A helical minibinder for a PilZ domain-containing protein

We start with a 90-residue minibinder that lays two helices across the strands and neighboring loops of its target, a PilZ domain-containing protein from Pontibacterium.

The target sequence is: MHSELRMHPRMPTKLPAEMILSEDVSVDVIILNLSVGGMLVEGSDQMFHAVQAHKPAFPIEVDIYFGLQALPVRSHCRLIHTVRKRQDLYQMGFKALSMDEQSSNLIRQTLDDYTLTRVL

The starting binder is: SGEEKRALERELKGTLAELAALMERARAAFKGDLEGEKRFLRFVLKVAKGDYREAKGAGLSEELLRGYRELIRRLRQEVARVKEEIRRAQ

Folding the sequences together gives this model.
Amino acid sequence: MHSELRMHPRMPTKLPAEMILSEDVSVDVIILNLSVGGMLVEGSDQMFHAVQAHKPAFPIEVDIYFGLQALPVRSHCRLIHTVRKRQDLYQMGFKALSMDEQSSNLIRQTLDDYTLTRVL
Amino acid sequence: SGEEKRALERELKGTLAELAALMERARAAFKGDLEGEKRFLRFVLKVAKGDYREAKGAGLSEELLRGYRELIRRLRQEVARVKEEIRRAQ
Repeated sequence: MHSELRMHPRMPTKLPAEMILSEDVSVDVIILNLSVGGMLVEGSDQMFHAVQAHKPAFPIEVDIYFGLQALPVRSHCRLIHTVRKRQDLYQMGFKALSMDEQSSNLIRQTLDDYTLTRVL
Repeated sequence: SGEEKRALERELKGTLAELAALMERARAAFKGDLEGEKRFLRFVLKVAKGDYREAKGAGLSEELLRGYRELIRRLRQEVARVKEEIRRAQ
């Protein structure tokens, strides 16, 4: 409770999403949590190897597409960290760099509703 | 189990409605970015196909299966329309 007031809340999710690596390359991922400033995604070793192969230079930036509350969202994101959970399972933390105003407002409203539900 | 099938049926009916809404809202969301719209619609189509396979494998209702088949058909049409618009813009 007190620590949430000092940090942006992160909503647990299980949202299918598409990570765009180049014009012709994308991979399927699952969004595991969502905040106003970013997201944690999970994918197979296919995700990890695709990022390595198609994003060789820092900073690593991708577009992530998903649906939230039946509205399309596109977020331009920067990779902050990668964690190998096990041989075929990786998690990547992304900072959200830009998205249109509608998507930003939707995420903020969704997080506000989530936070209110937990407090009540 | 019968309870698990009923729960999955309810979930996929809700998801079917959400995917249809995503399809209908893609043009406005992408604001003339036809490549972005195409990529998003292909993503929605992929999700719909996966949901259909799950529903069929679980032996869910014919009504739900029919809804997904119709959504998939319309998504294919929408992707094709956007691809043609991209070609004309080149």

Every structure and binding outcome here is a computational estimate, and none has been measured.

Along the binder's first helix, E18, L22, R25 and A29 cover the target's A70 to P72 stretch. Binder F30 rests against target Y65 and R74, and D33, in the following loop, forms a salt bridge with that arginine. From the second helix, R39 reaches target S22, E23 and Y65, while F40 meets Y65 and P72. Further along, binder F43 lies over target P16, A17, E18 and F66, and binder K46 pairs with target E18 and D28. Notice that each chain has its own E18. Each step modifies the best design so far, which we call the working design, and is compared with it.

We begin with R39F, on the second helix. The arginine hydrogen-bonds to the backbone of target S22 and E23 and leans against E23 and Y65. The variant is a poorer predicted binder, so we set it aside. The phenylalanine touches target I20, E23 and Y65 but makes no hydrogen bonds. Perhaps a rigid ring sits badly against E23 when it has no polar group to offer.

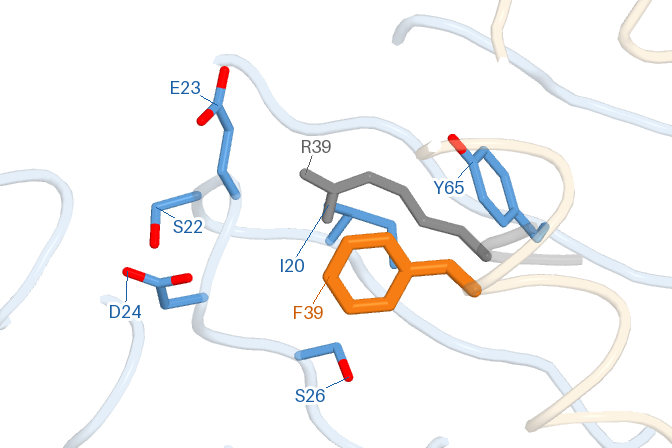
R39F, with the old side chain in gray, the new one in orange, and target residues including I20, S22, E23 and Y65 in blue. The close-ups each come from a single predicted structure, whose polar contacts are dashed; the description keeps to bonds found in a majority of the models.

Step two is E18V, on the binder's first helix, where the glutamate touches target A70. Predicted affinity is essentially unchanged, and the glutamate stays. Valine touches A70 too, which suggests that this contact does not depend on charge.

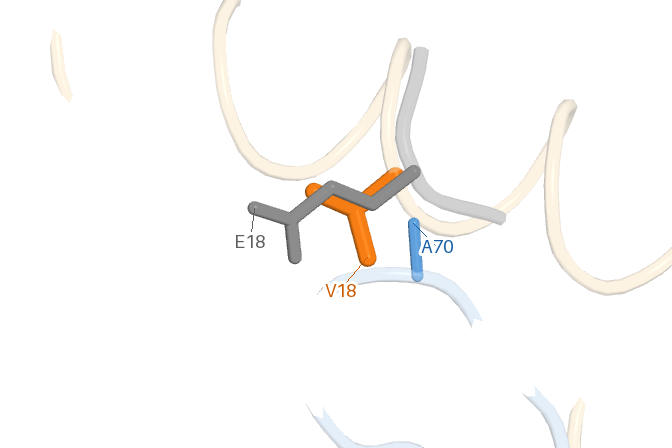
Binder E18V beside target A70.

Step three combines F30Y and F40L. Both phenylalanines contact target Y65, with F30 also reaching R74 and F40 reaching P72. The predicted effect is strongly negative, and we keep neither substitution. The binder can no longer be placed reliably, so there are no new contacts to read. An added hydroxyl at one site or a missing ring at the other could disturb the aromatic cluster around Y65.

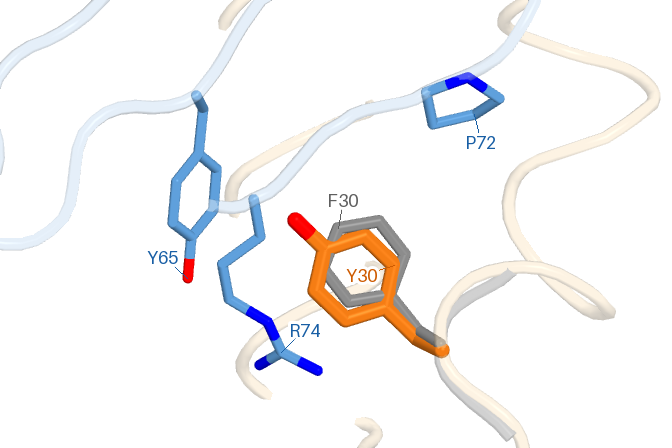
F30Y, laid onto the working design's pose, with target Y65, P72 and R74.

Next come R39I and K46Y, replacing the arginine that bonds to the backbone of target S22 and E23 and the lysine that bridges target E18 and D28. Predicted affinity is far lower, and the pair is dropped. The binding arrangement becomes uncertain. Losing two positive charges that face acidic residues is a plausible cause, though we cannot divide the blame.

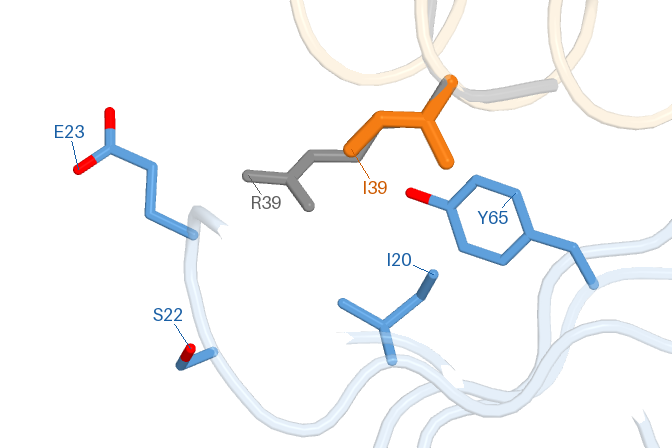
R39I, superimposed on the working design's pose, near target I20, S22, E23 and Y65.

Step five is G36W, at a second-helix glycine that only grazes target Y65 and R74. This is expected to hurt, so the glycine remains. Tryptophan does settle against both residues, and binder F30 gains target P72 while F43 gains Y65. But F30 loses its own contact with Y65, and the salt bridge from binder D33 to R74 disappears. The large ring seems to win its place by displacing useful interactions.

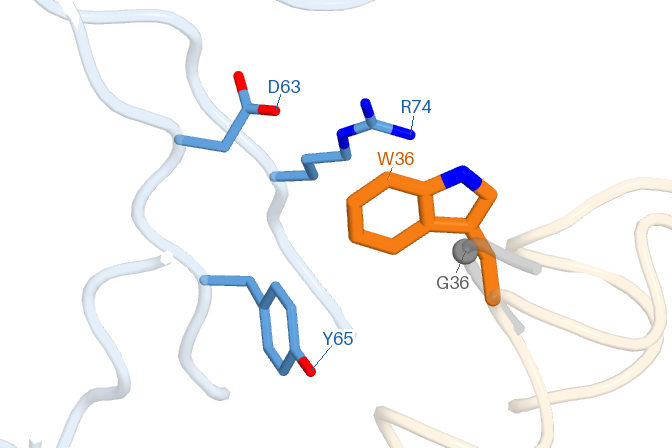
G36W with target D63, Y65 and R74.

Step six, F40Y, adds a hydroxyl to the ring that sits against target Y65 and P72. The substitution is predicted to diminish binding sharply, and we leave it behind. No dependable model of the complex emerges. A likely explanation is that this snug, nonpolar site has neither room nor a hydrogen-bond partner for the hydroxyl.

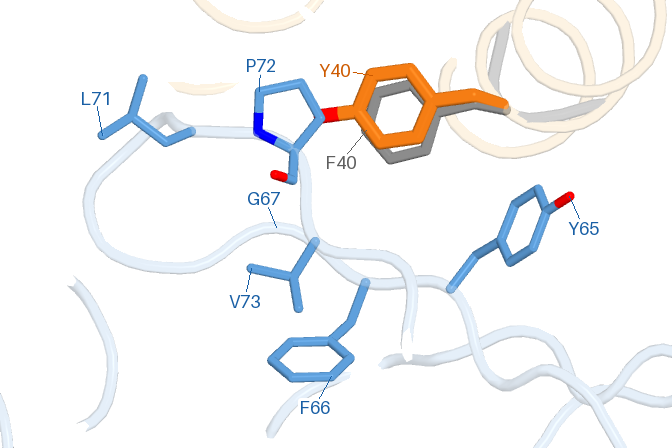
F40Y, laid onto the working design's pose, among target Y65, F66, G67, L71, P72 and V73.

Now consider A29F with F30E, at the end of the first helix. The alanine touches target P72, and the phenylalanine touches Y65 and R74. The result is a much poorer predicted binder, which we discard. Its position on the target is unresolved. Glutamate could in principle pair with R74, but removing the ring from Y65, crowding P72, or both may cost far more.

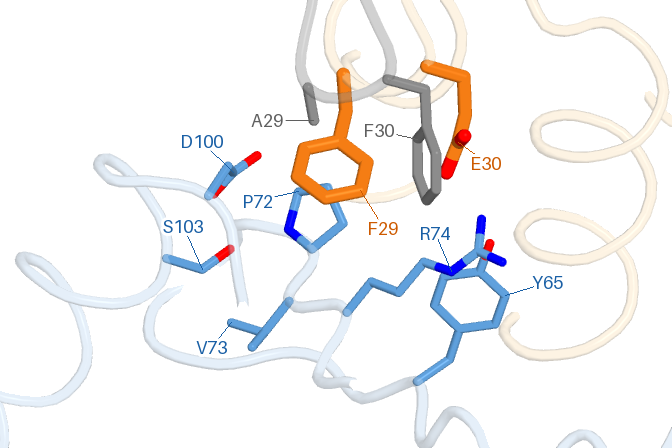
A29F and F30E, with target residues including Y65, P72, R74 and D100.

Step eight is K31Y, in the binder's loop, where the lysine just brushes target D100. The predicted effect is neutral, and the working design stands. Tyrosine finds no lasting contact with the target, so this position probably contributes little.

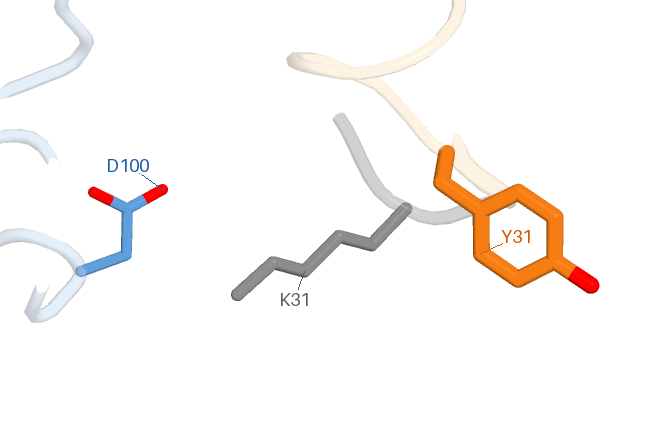
K31Y near target D100.

Step nine pairs L22A with F40E. The leucine covers target G67, A70, L71 and P72, and the phenylalanine meets Y65 and P72. The pair is expected to hurt badly and is not kept. The prediction settles on no trustworthy placement. Shrinking one hydrophobic side chain and putting a charge in place of another presumably strips away much of the nonpolar surface around P72.

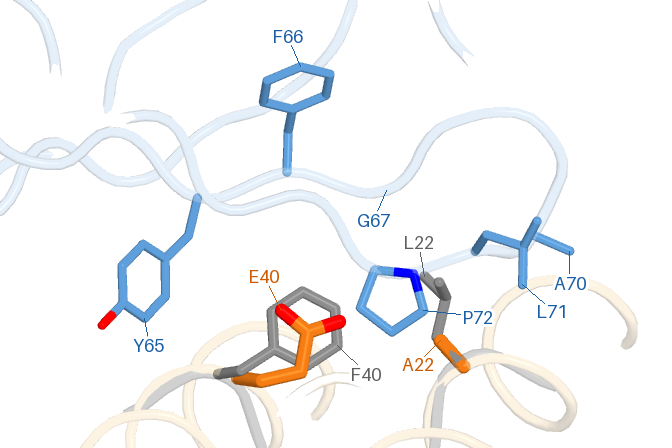
L22A and F40E, overlaid on the working design's pose, with target Y65, G67, A70, L71 and P72.

Step ten is R39M, again replacing the arginine that contacts target S22, E23 and Y65. Predicted affinity is higher, and this becomes the working design. Methionine gives up those contacts, including the backbone hydrogen bonds, and rests against target I20. Phenylalanine also reaches I20, so that contact cannot be the whole explanation. A flexible chain may serve the isoleucine without pressing a nonpolar ring against E23.

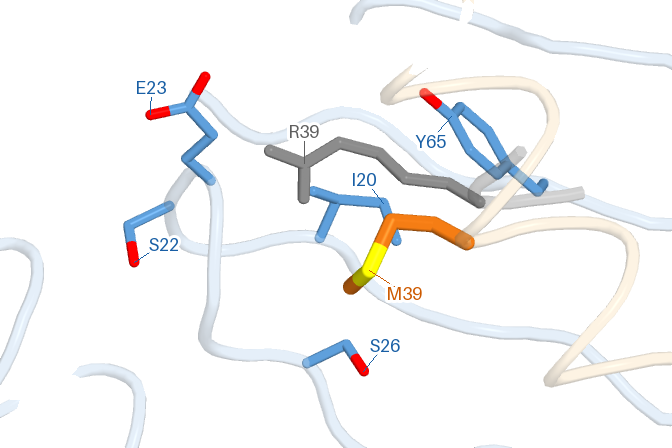
R39M with target I20, S22, E23, S26 and Y65.

Step eleven makes E35R and M39Y together on the second helix. Binder E35 lies against target E23, two negative charges side by side, while the methionine touches I20. The predicted effect is positive, and both substitutions are carried forward. R35 forms a salt bridge with E23. Y39 contacts I20, E23 and Y65 and hydrogen-bonds to the E23 backbone, and binder F30 picks up target P72. Turning repulsion into attraction probably helps, and tyrosine offers the polar group that phenylalanine lacks, but neither substitution is tested alone.

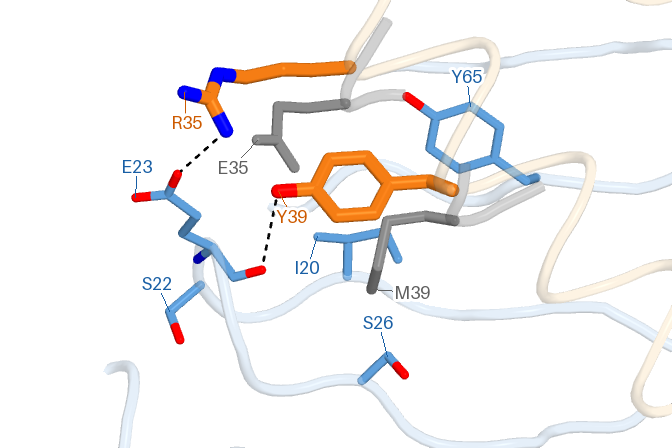
E35R and M39Y with target I20, S22, E23, S26 and Y65.

Step twelve combines R25K and R42Y. On the first helix, R25 hydrogen-bonds to the backbone of target A70 and lies along L71 and P72, whereas R42, on the second, has no consistent target partner. Predicted affinity is much lower, so both arginines stay. Lysine still touches L71 and P72 but loses the hydrogen bond, and Y42 does not engage the target either. The lost bond is a reasonable suspect, although an indirect effect from position 42 remains possible.

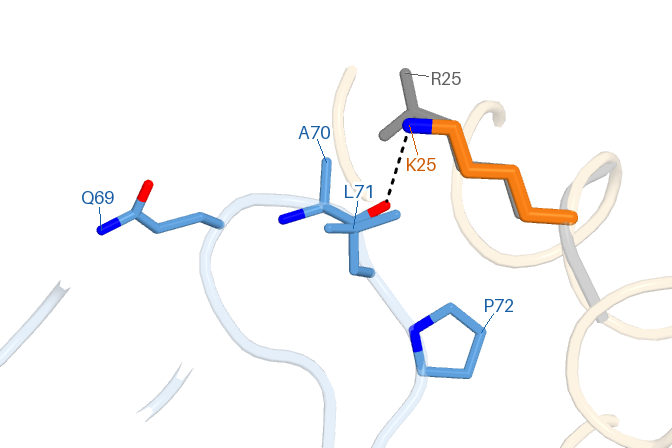
R25K beside target Q69, A70, L71 and P72.

Step thirteen is A26N, at a first-helix alanine in glancing contact with target P72. This is a far poorer predicted binder, and we keep the alanine. Asparagine likewise only skims P72, and the changes appear on the other helix. Binder F40 gains target F66 while F43 loses it, and binder V47 loses its contact with target P16. The larger polar side chain may shift how the helices sit.

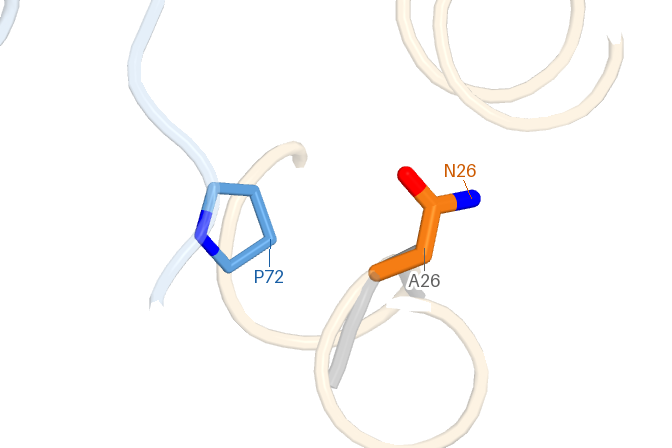
A26N next to target P72.

Then we have L22M with K46R. The leucine spans target G67, A70, L71 and P72, and the lysine pairs with target E18 and D28. Together they are predicted to diminish binding greatly, and neither is adopted. Arginine preserves both salt bridges and also leans on target E18. Methionine, however, retains only A70, and binder R25 loses P72. That points toward poorer packing around position 22, though the pairing prevents a firm assignment.

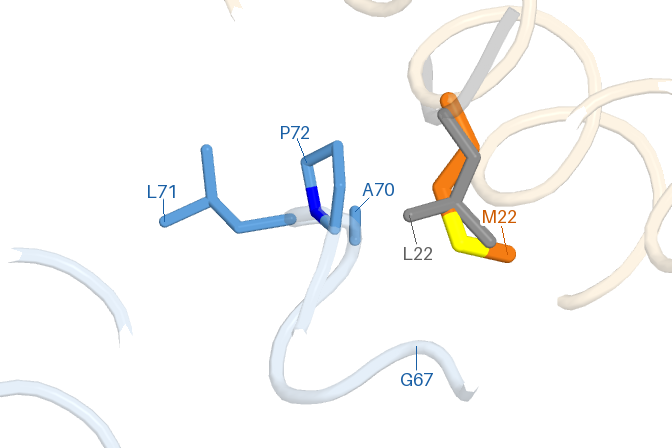
L22M with target G67, A70, L71 and P72.

Step fifteen, A26S, returns to the alanine at the edge of target P72. Predicted affinity is about the same, so the working design is unchanged. Serine makes the same faint contact. Set beside asparagine, it suggests that size matters more here than polarity.

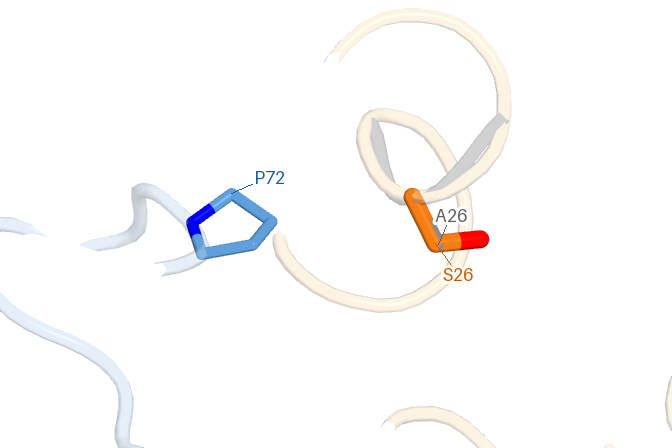
A26S next to target P72.

Step sixteen joins R42K and K46Y. The arginine has no stable hold on the target, while the lysine bridges target E18 and D28. The predicted effect is heavily negative, and we pass over the pair. The binder's placement is too uncertain to interpret. Both variants containing K46Y fare this way, which suggests that the acidic pair needs a positive partner, although that substitution never appears alone.

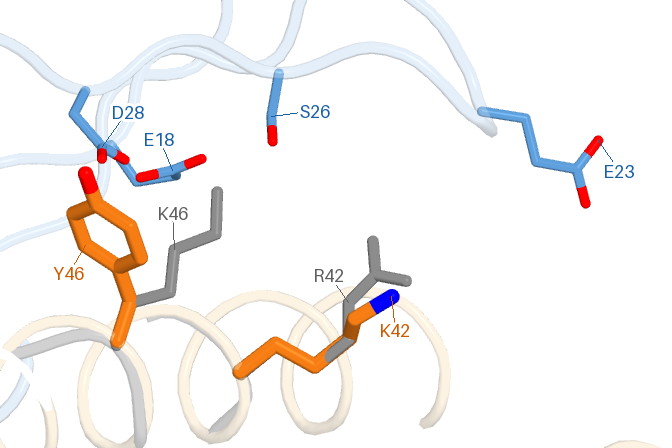
R42K and K46Y, laid onto the working design's pose, with target E18, E23, S26 and D28.

Step seventeen is G36A with R42Q. The glycine lightly touches target Y65 and R74, and the arginine makes no persistent contact. The combination is expected to hurt and is not retained. Alanine presses against Y65, glutamine finds no steady partner, and binder F40 gains target F66. Given the tryptophan result, even a methyl group may crowd position 36, but losing the charge at 42 could also contribute.

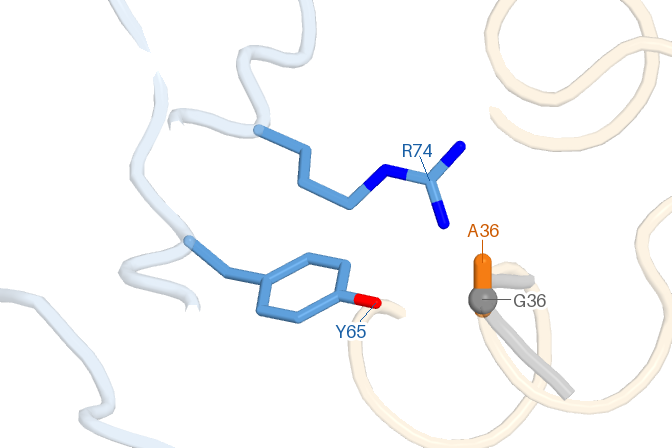
G36A with target Y65 and R74.

The best design overall is therefore the one from step eleven. It differs from the start by E35R and R39Y, is a far better predicted binder, and has a confidently modelled interface.

Its sequence is: SGEEKRALERELKGTLAELAALMERARAAFKGDLRGEKYFLRFVLKVAKGDYREAKGAGLSEELLRGYRELIRRLRQEVARVKEEIRRAQ

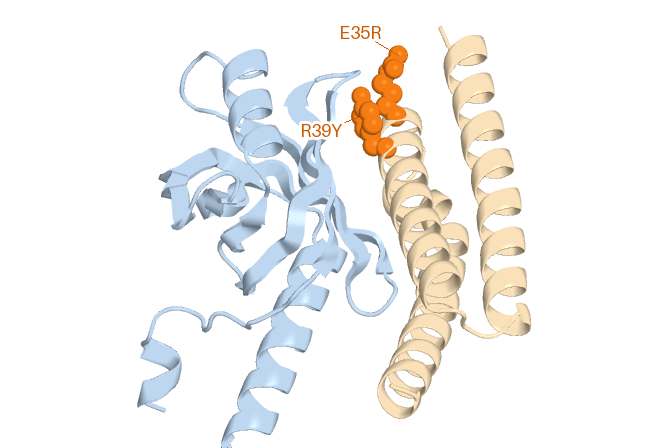
The whole final complex, with the target in pale blue, the binder in pale orange, and the side chains that differ from the start as orange spheres.

So what does this target want from a binder? The predictions favor a close-fitting hydrophobic center around target Y65 and P72, supplied by binder L22, F30 and F40. The evidence is most direct for F40, where even a hydroxyl is predicted to be very costly. Binder F43 and V47 extend that surface toward target P16, although neither is varied here.

Around that center, the predictions favor matched polar partners: binder R25 for the backbone of target A70, D33 for target R74, and a positive side chain at 46 for target E18 and D28. Near target I20 and E23, they favor arginine at binder position 35 together with tyrosine at 39, with methionine at 39 also an improvement on the starting arginine. Binder positions 18 and 31 tolerate the substitutions tried. The predictions argue against bulk at 26 or 36, a plain phenyl ring at 39, and polar or smaller replacements in the hydrophobic center, and they warn against gaining a new contact at the expense of those already in place.